The target is a YdaS family helix-turn-helix protein from Variovorax.

Target sequence: MSKPKLINPEAEVLRVRNRAVLLRVVNVLGSQAAAGAACGKTQGHFSHWLKAGMVPAEHCPALEGATRAKGQVVYCEEMRPDVPWRHVRDWPLTWCANEGTCAHA

Starting binder: QKINVELMISEAKGYLKHLKRLLKEYKDYKELRKVLEKLIKEASKILNEFIEFLKEKGILDEDGNDLGKQDEALRKYFGKFHYDFTQFANPQ

The predicted pose of the binder on its target:
């Protein structure tokens, strides 16, 4: 006999919203396995995060980069709006003035 | 058209110093510390590889001074370094 689960309505709304963002990541990358691989993890790891509606913050930059490479970026701020990404990532790099013209595959 | 490798290295080191300062600031924010540690590790690896490449090609001397060479190998690696590093820091 399984134990009943207590559901906090506010937590469930957040989980659903976060799950939708992660489903968009899966759609852009093609599969849960591809999303897991972008993080150096398995499909099972990503499936767990998807069910929980929460991706570990340490994996958000890799998922953002992979979705950007596919042309349909999903930002760290969308996946984990609770993390102060501006403090972490916004840094003026003056040598990037021509970044759009310097890329080489 | 001159690639300023000393500026690139200086600003990349500035970003690493900023991340390490944030580790001190956010001692009790366990998940953010994991983000910072991962970013520091990845960015440090990329910067160290760039510096070693520059030394191997004679663009920097062993003390890290810019010797002023502007060959095609530098231009190609600059593109790789730029791409790799901007995966972590948002250029403004």
């Amino acid at each position: 006999m399984s134990k009943p689960k207590l559901i906090n309505p506010e937590a469930e709304v957040l989980r659903v919203r976060n799950r939708a963002v992660l489903l968009r990541v899966v759609n852009v990358l093609g599969s849960q396995a591809a999303a897991g691989a972008a993080c150096g993890k398995t499909q099972g790891h990503f499936s767990h995060w998807l069910k929980a509606g929460m991706v570990p913050a340490e994996h958000c930059p890799a998922l953002e980069g992979a979705t950007r490479a596919k042309g349909q970026v999903v930002y760290c701020e969308e996946m984990r709006p609770d993390v102060p990404w501006r403090h972490v990532r916004d840094w003026p790099l003056t040598w990037c003035a021509n970044e759009g013209t310097c890329a080489h595959a | 058209q001159k690639i300023n490798v000393e500026l690139m290295i200086s600003e990349a080191k500035g970003y690493l110093k900023h991340l390490k300062r944030l580790l001190k600031e956010y001692k009790d924010y366990k998940e953010l510390r994991k983000v910072l540690e991962k970013l520091i590790k990845e960015a440090s690896k990329i910067l160290n590889e760039f510096i070693e490449f520059l030394k191997e090609k004679g663009i920097l001397d062993e003390d890290g001074n810019d010797l002023g060479k502007q060959d095609e190998a530098l231009r190609k690696y600059f593109g790789k370094f730029h791409y790799d590093f901007t995966q972590f820091a948002n250029p403004q």

All the structures and binding effects that follow come from computation, and none from measurement.

## Round 1: H18G

What happens when H18, in the binder's first helix, is stripped down to glycine?

Prediction: H18G weakens binding greatly. The histidine hydrogen-bonds to the backbone of target H87 and rests against target W91, whereas glycine keeps no steady contact. Losing both interactions probably contributes, as may glycine's tendency to loosen a helix. The starting design remains the template for the next swap.

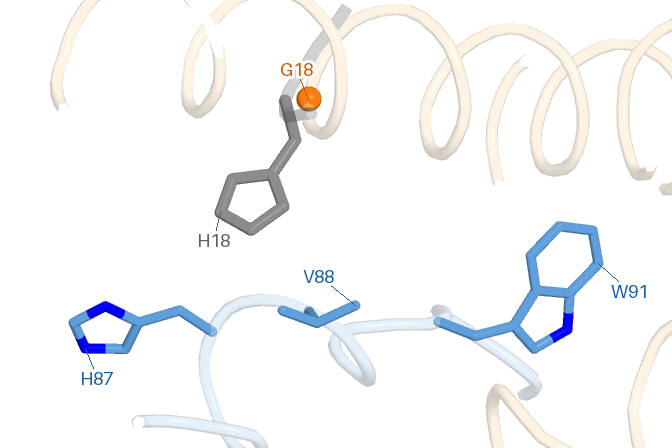
H18G beside target H87, V88 and W91, with the old side chain in gray, the new residue in orange and the target's residues in blue. Only one of the repeated predictions is pictured each time, with dashes for its possible hydrogen bonds; the text goes by what most predictions agree on, which may be fewer bonds.

## Round 2: E31Y

How does tyrosine compare with glutamate at position 31, in the binder's second helix?

Prediction: E31Y scores below the template and is dropped. Glutamate forms a salt bridge with target R80, lies against target A57 and hydrogen-bonds to its backbone. Tyrosine trades all this for contact with target V83, apparently a poor substitute for a charge pair.

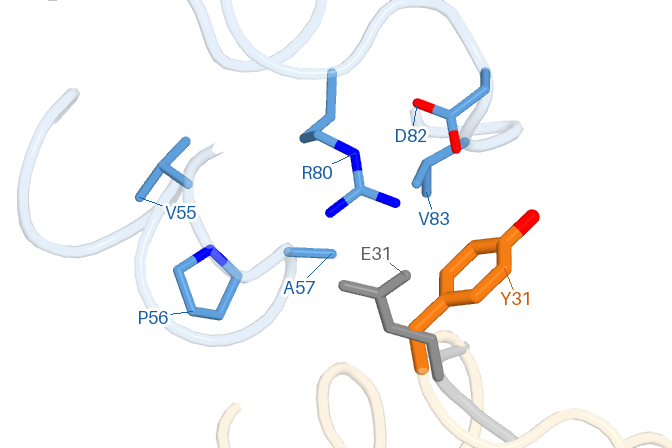
E31Y with target A57, R80 and V83.

## Round 3: A89I

What does a larger, branched side chain do at binder A89, in the third helix?

Prediction: A89I is expected to help. Alanine only grazes the target's R89, W91 and L93, while isoleucine reaches far enough to pack against W91 and L93. Covering these hydrophobic side chains is the likely benefit. Binder F78 also picks up contact with target T101. A89I becomes part of the template.

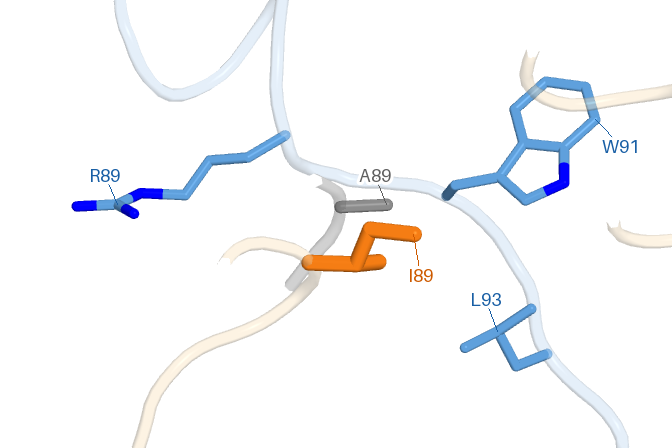
A89I with target R89, W91 and L93.

## Round 4: L19F

What if L19, in the binder's first helix, becomes phenylalanine?

Prediction: Affinity falls with L19F, so leucine stays. Either side chain only brushes target V88, but the neighbors shift. Binder Y15 loses its hydrogen bond to the V88 backbone while binder H18 gains one, and contact with target L93 passes from binder E11 to Y15 and N90. The ring may disturb its surroundings without adding useful packing.

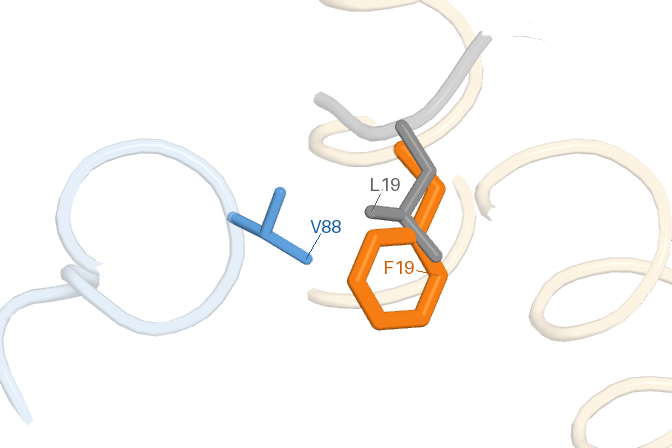
L19F beside target V88.

## Round 5: E31H

How does histidine fare in place of the binder's E31?

Prediction: E31H is damaging, and the template is unchanged. Histidine makes only glancing contact with target A57 and R80, and both the salt bridge and the backbone hydrogen bond disappear. Being polar seems insufficient here, since histidine has no negative charge to offer the arginine.

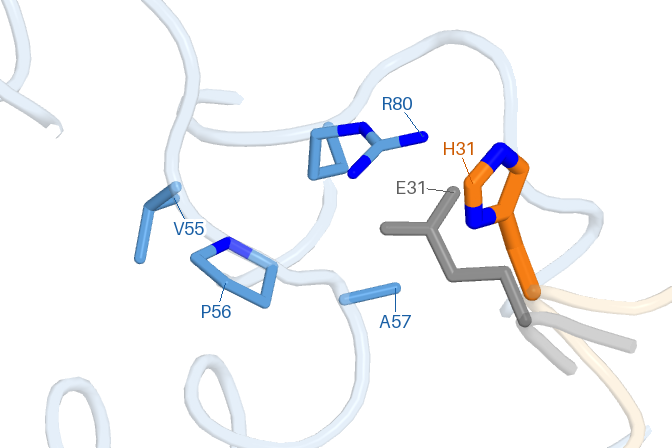
E31H with target A57 and R80.

## Round 6: N90Q

Does one more carbon matter at N90, in the loop that ends the binder?

Prediction: N90Q scores about level with the template and is not adopted. Asparagine has a backbone-to-backbone hydrogen bond with target R89, touches target D90 and hydrogen-bonds to the backbone of target W91. Glutamine merely skims the target's R68 and R89. The contacts do not explain why this costs so little.

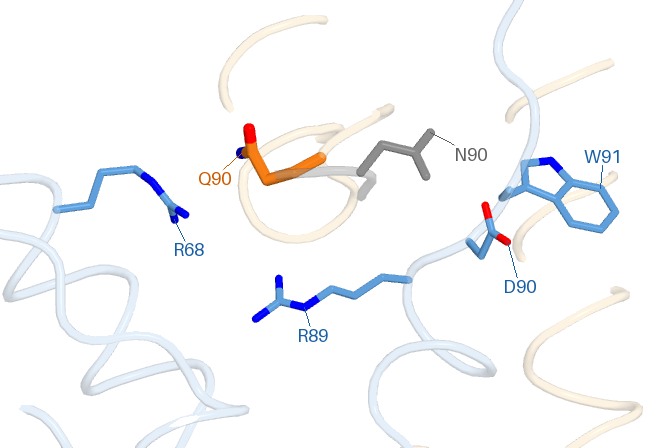
N90Q with target R68, R89, D90 and W91.

## Round 7: H18N

What follows when the binder's H18 becomes asparagine?

Prediction: H18N is tolerated, though with no gain the template keeps histidine. Asparagine still meets target W91 but loses the hydrogen bond to the backbone of target H87, so that bond alone cannot account for the glycine result. A neutral, polar side chain against W91 may be enough.

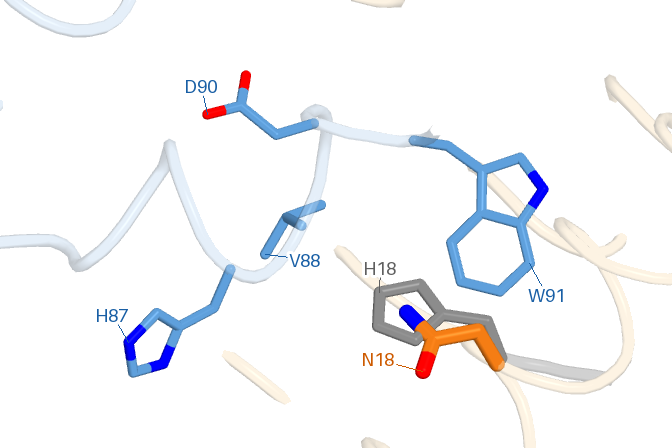
H18N with target H87, V88, D90 and W91.

## Round 8: L22Y

What does tyrosine do in place of L22, further along the binder's first helix?

Prediction: L22Y is expected to hurt badly and is set aside. Leucine lightly touches target H87 and V88, and tyrosine packs more fully against H87. Elsewhere, however, binder V35 leaves target E58, binder F78 leaves target T101, and binder N90 loses its backbone bond to target R89. The bulkier ring may alter how the whole binder sits.

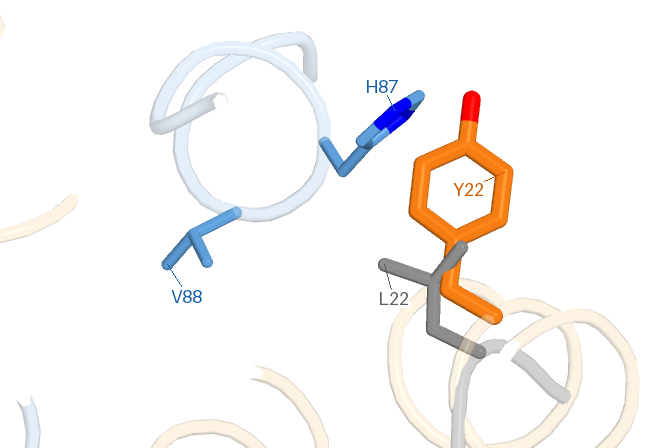
L22Y with target H87 and V88.

## Round 9: F85V

What if F85, in the binder's third helix, shrinks to valine?

Prediction: F85V leaves affinity essentially unchanged, and the template retains phenylalanine. The ring lies against target W95, while valine contacts both W95 and target L93. This spot appears to accept a smaller hydrophobic group as readily as an aromatic one.

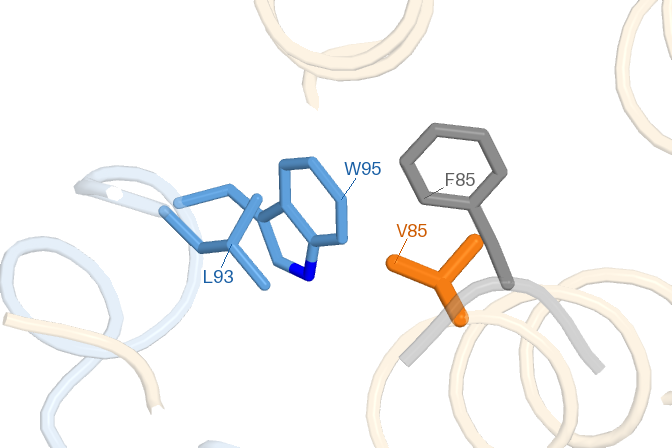
F85V with target L93 and W95.

## Round 10: K2R

How do lysine and arginine compare at position 2, in the binder's opening loop?

Prediction: K2R is neutral and is not carried forward. Both residues are positively charged, and both make only passing contact with target G100 and T101. A conservative swap at the fringe of the interface probably has little to change.

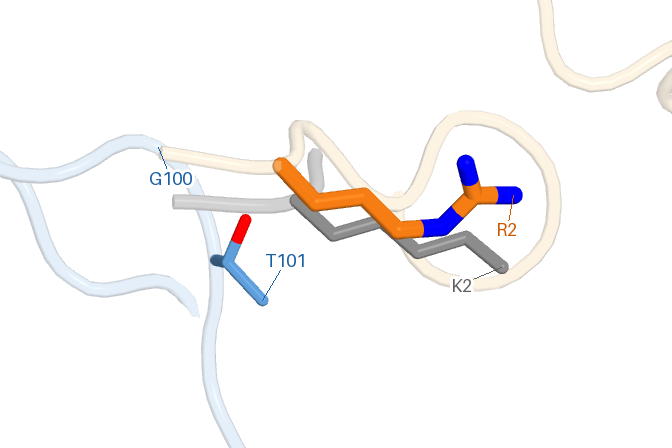
K2R with target G100 and T101.

## Round 11: H18D

What about aspartate at the binder's position 18?

Prediction: H18D scores far below the template, which keeps H18. Like asparagine, aspartate holds on to target W91 and loses the bond to target H87. The two are nearly the same shape, so charge is the likely difference. A carboxylate may be uncomfortable near target D90, and it cannot donate a hydrogen bond.

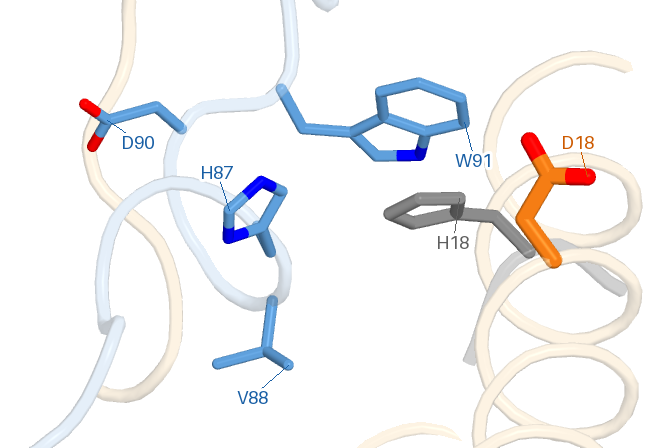
H18D with target H87, V88, D90 and W91.

## Round 12: L32F

What happens when L32, in the binder's second helix, becomes phenylalanine?

Prediction: L32F strengthens binding. Leucine packs against target P84, and phenylalanine covers target V83 as well, a nonpolar patch that plausibly suits a broad ring. Binder L19 and L39 settle onto target V88, and binder F88 reaches target E64. Some contacts go, including binder L36 with V88 and binder N90's backbone bond to target R89, so the gain may reflect a wider adjustment. The template now carries L32F+A89I.

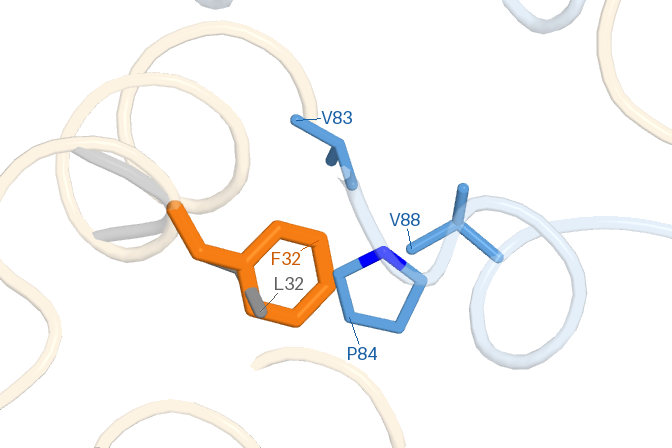
L32F with target V83, P84 and V88.

## Round 13: E31W

What does tryptophan, the largest side chain, do at the binder's position 31?

Prediction: E31W weakens binding, and glutamate is retained. Tryptophan spreads over the target's M54, P56, A57 and R80 but forms neither the salt bridge nor the hydrogen bond. Tyrosine and histidine lose the same interactions, which suggests that the carboxylate is worth more here than added surface.

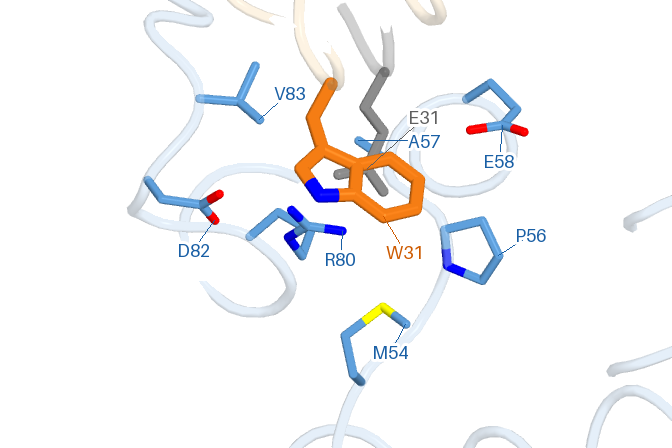
E31W with target M54, P56, A57 and R80.

## Round 14: L19W

How does the design respond to tryptophan in place of binder L19?

Prediction: Affinity falls steeply with L19W, and the swap is discarded. Leucine packs against target V88 in this template, and tryptophan does too, adding a hydrogen bond to its backbone. Yet binder L39 loses V88, and binder F88 loses target E64 and C76. Together with L19F, this suggests that large rings here unsettle the surrounding contacts.

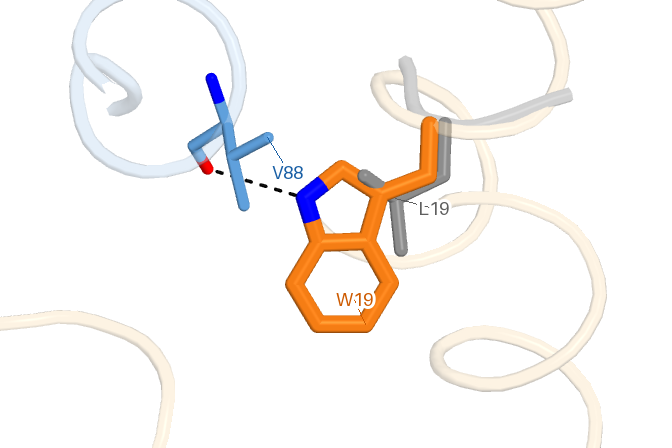
L19W beside target V88.

## Round 15: Y15H

What comes of exchanging one ring for another at Y15, in the binder's first helix?

Prediction: Y15H is severely damaging, so tyrosine stays. Both rings lie against target W91, but only tyrosine hydrogen-bonds to the backbone of target V88, probably because histidine is too short. Binder I89 also loses its contact with W91 and its backbone bond to target D90, so Y15 may help organize this area.

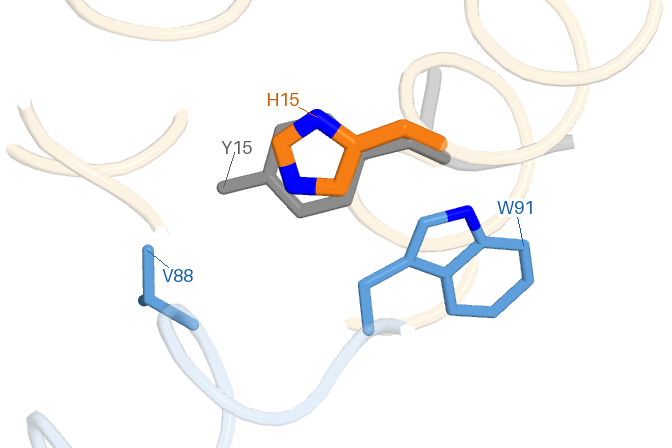
Y15H with target V88 and W91.

## Round 16: H18F

And how does phenylalanine do at the binder's position 18?

Prediction: H18F scores well below the template, a large loss, and is left out. Phenylalanine keeps contact with target W91 but cannot hydrogen-bond to target H87. Binder I89 loses its hold on target D90 and W91, and binder E11 slips off target L93. Across the swaps at this position, the preference seems to be for a compact, polar side chain without negative charge.

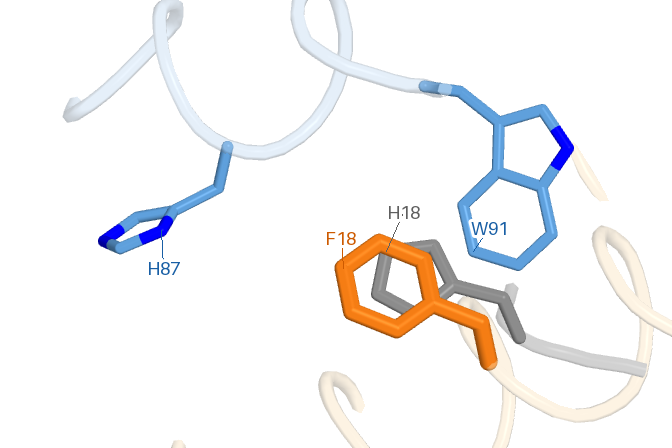
H18F with target H87 and W91.

## What the predictions favor

The best design overall is L32F+A89I, predicted to bind far better than the starting design, with a confidently modelled interface.

Final binder: QKINVELMISEAKGYLKHLKRLLKEYKDYKEFRKVLEKLIKEASKILNEFIEFLKEKGILDEDGNDLGKQDEALRKYFGKFHYDFTQFINPQ

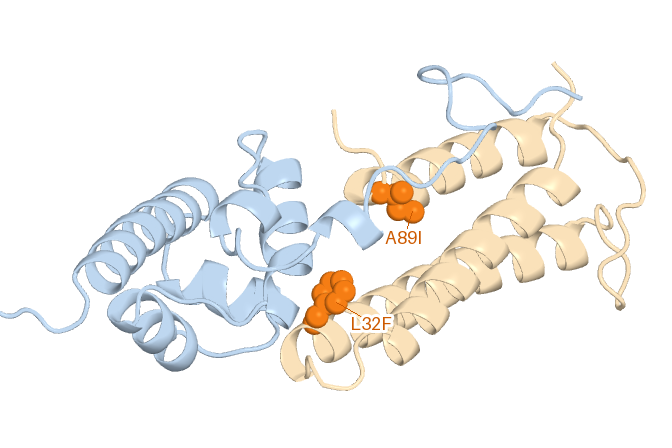
The final complex, with the target in pale blue, the binder in pale orange and the side chains that differ from the start as orange spheres.

The predictions favor hydrophobic side chains that extend onto the target's nonpolar patches: phenylalanine at binder position 32 over target V83 and P84, and isoleucine at binder position 89 against target W91. Target W95 gathers the binder's M8, E11, F78, F81, H82, F85 and T86, while binder F88 spans the target's P61, E64, C76, V88 and R89. Of these supporting positions only 85 is varied, and valine serves about as well there.

They also favor particular polar partners. Binder position 31 does best with glutamate facing target R80, and position 15 with a tyrosine that reaches the backbone of target V88. Position 18 suits histidine or asparagine beside target W91. The conservative swaps at binder positions 2 and 90 make little predicted difference.

The changes to avoid, on these predictions, are aromatic rings in place of binder L19, L22 or E31, histidine at 15, and glycine, aspartate or phenylalanine at 18. This target appears to reward extra bulk only where the surrounding interface can accommodate it.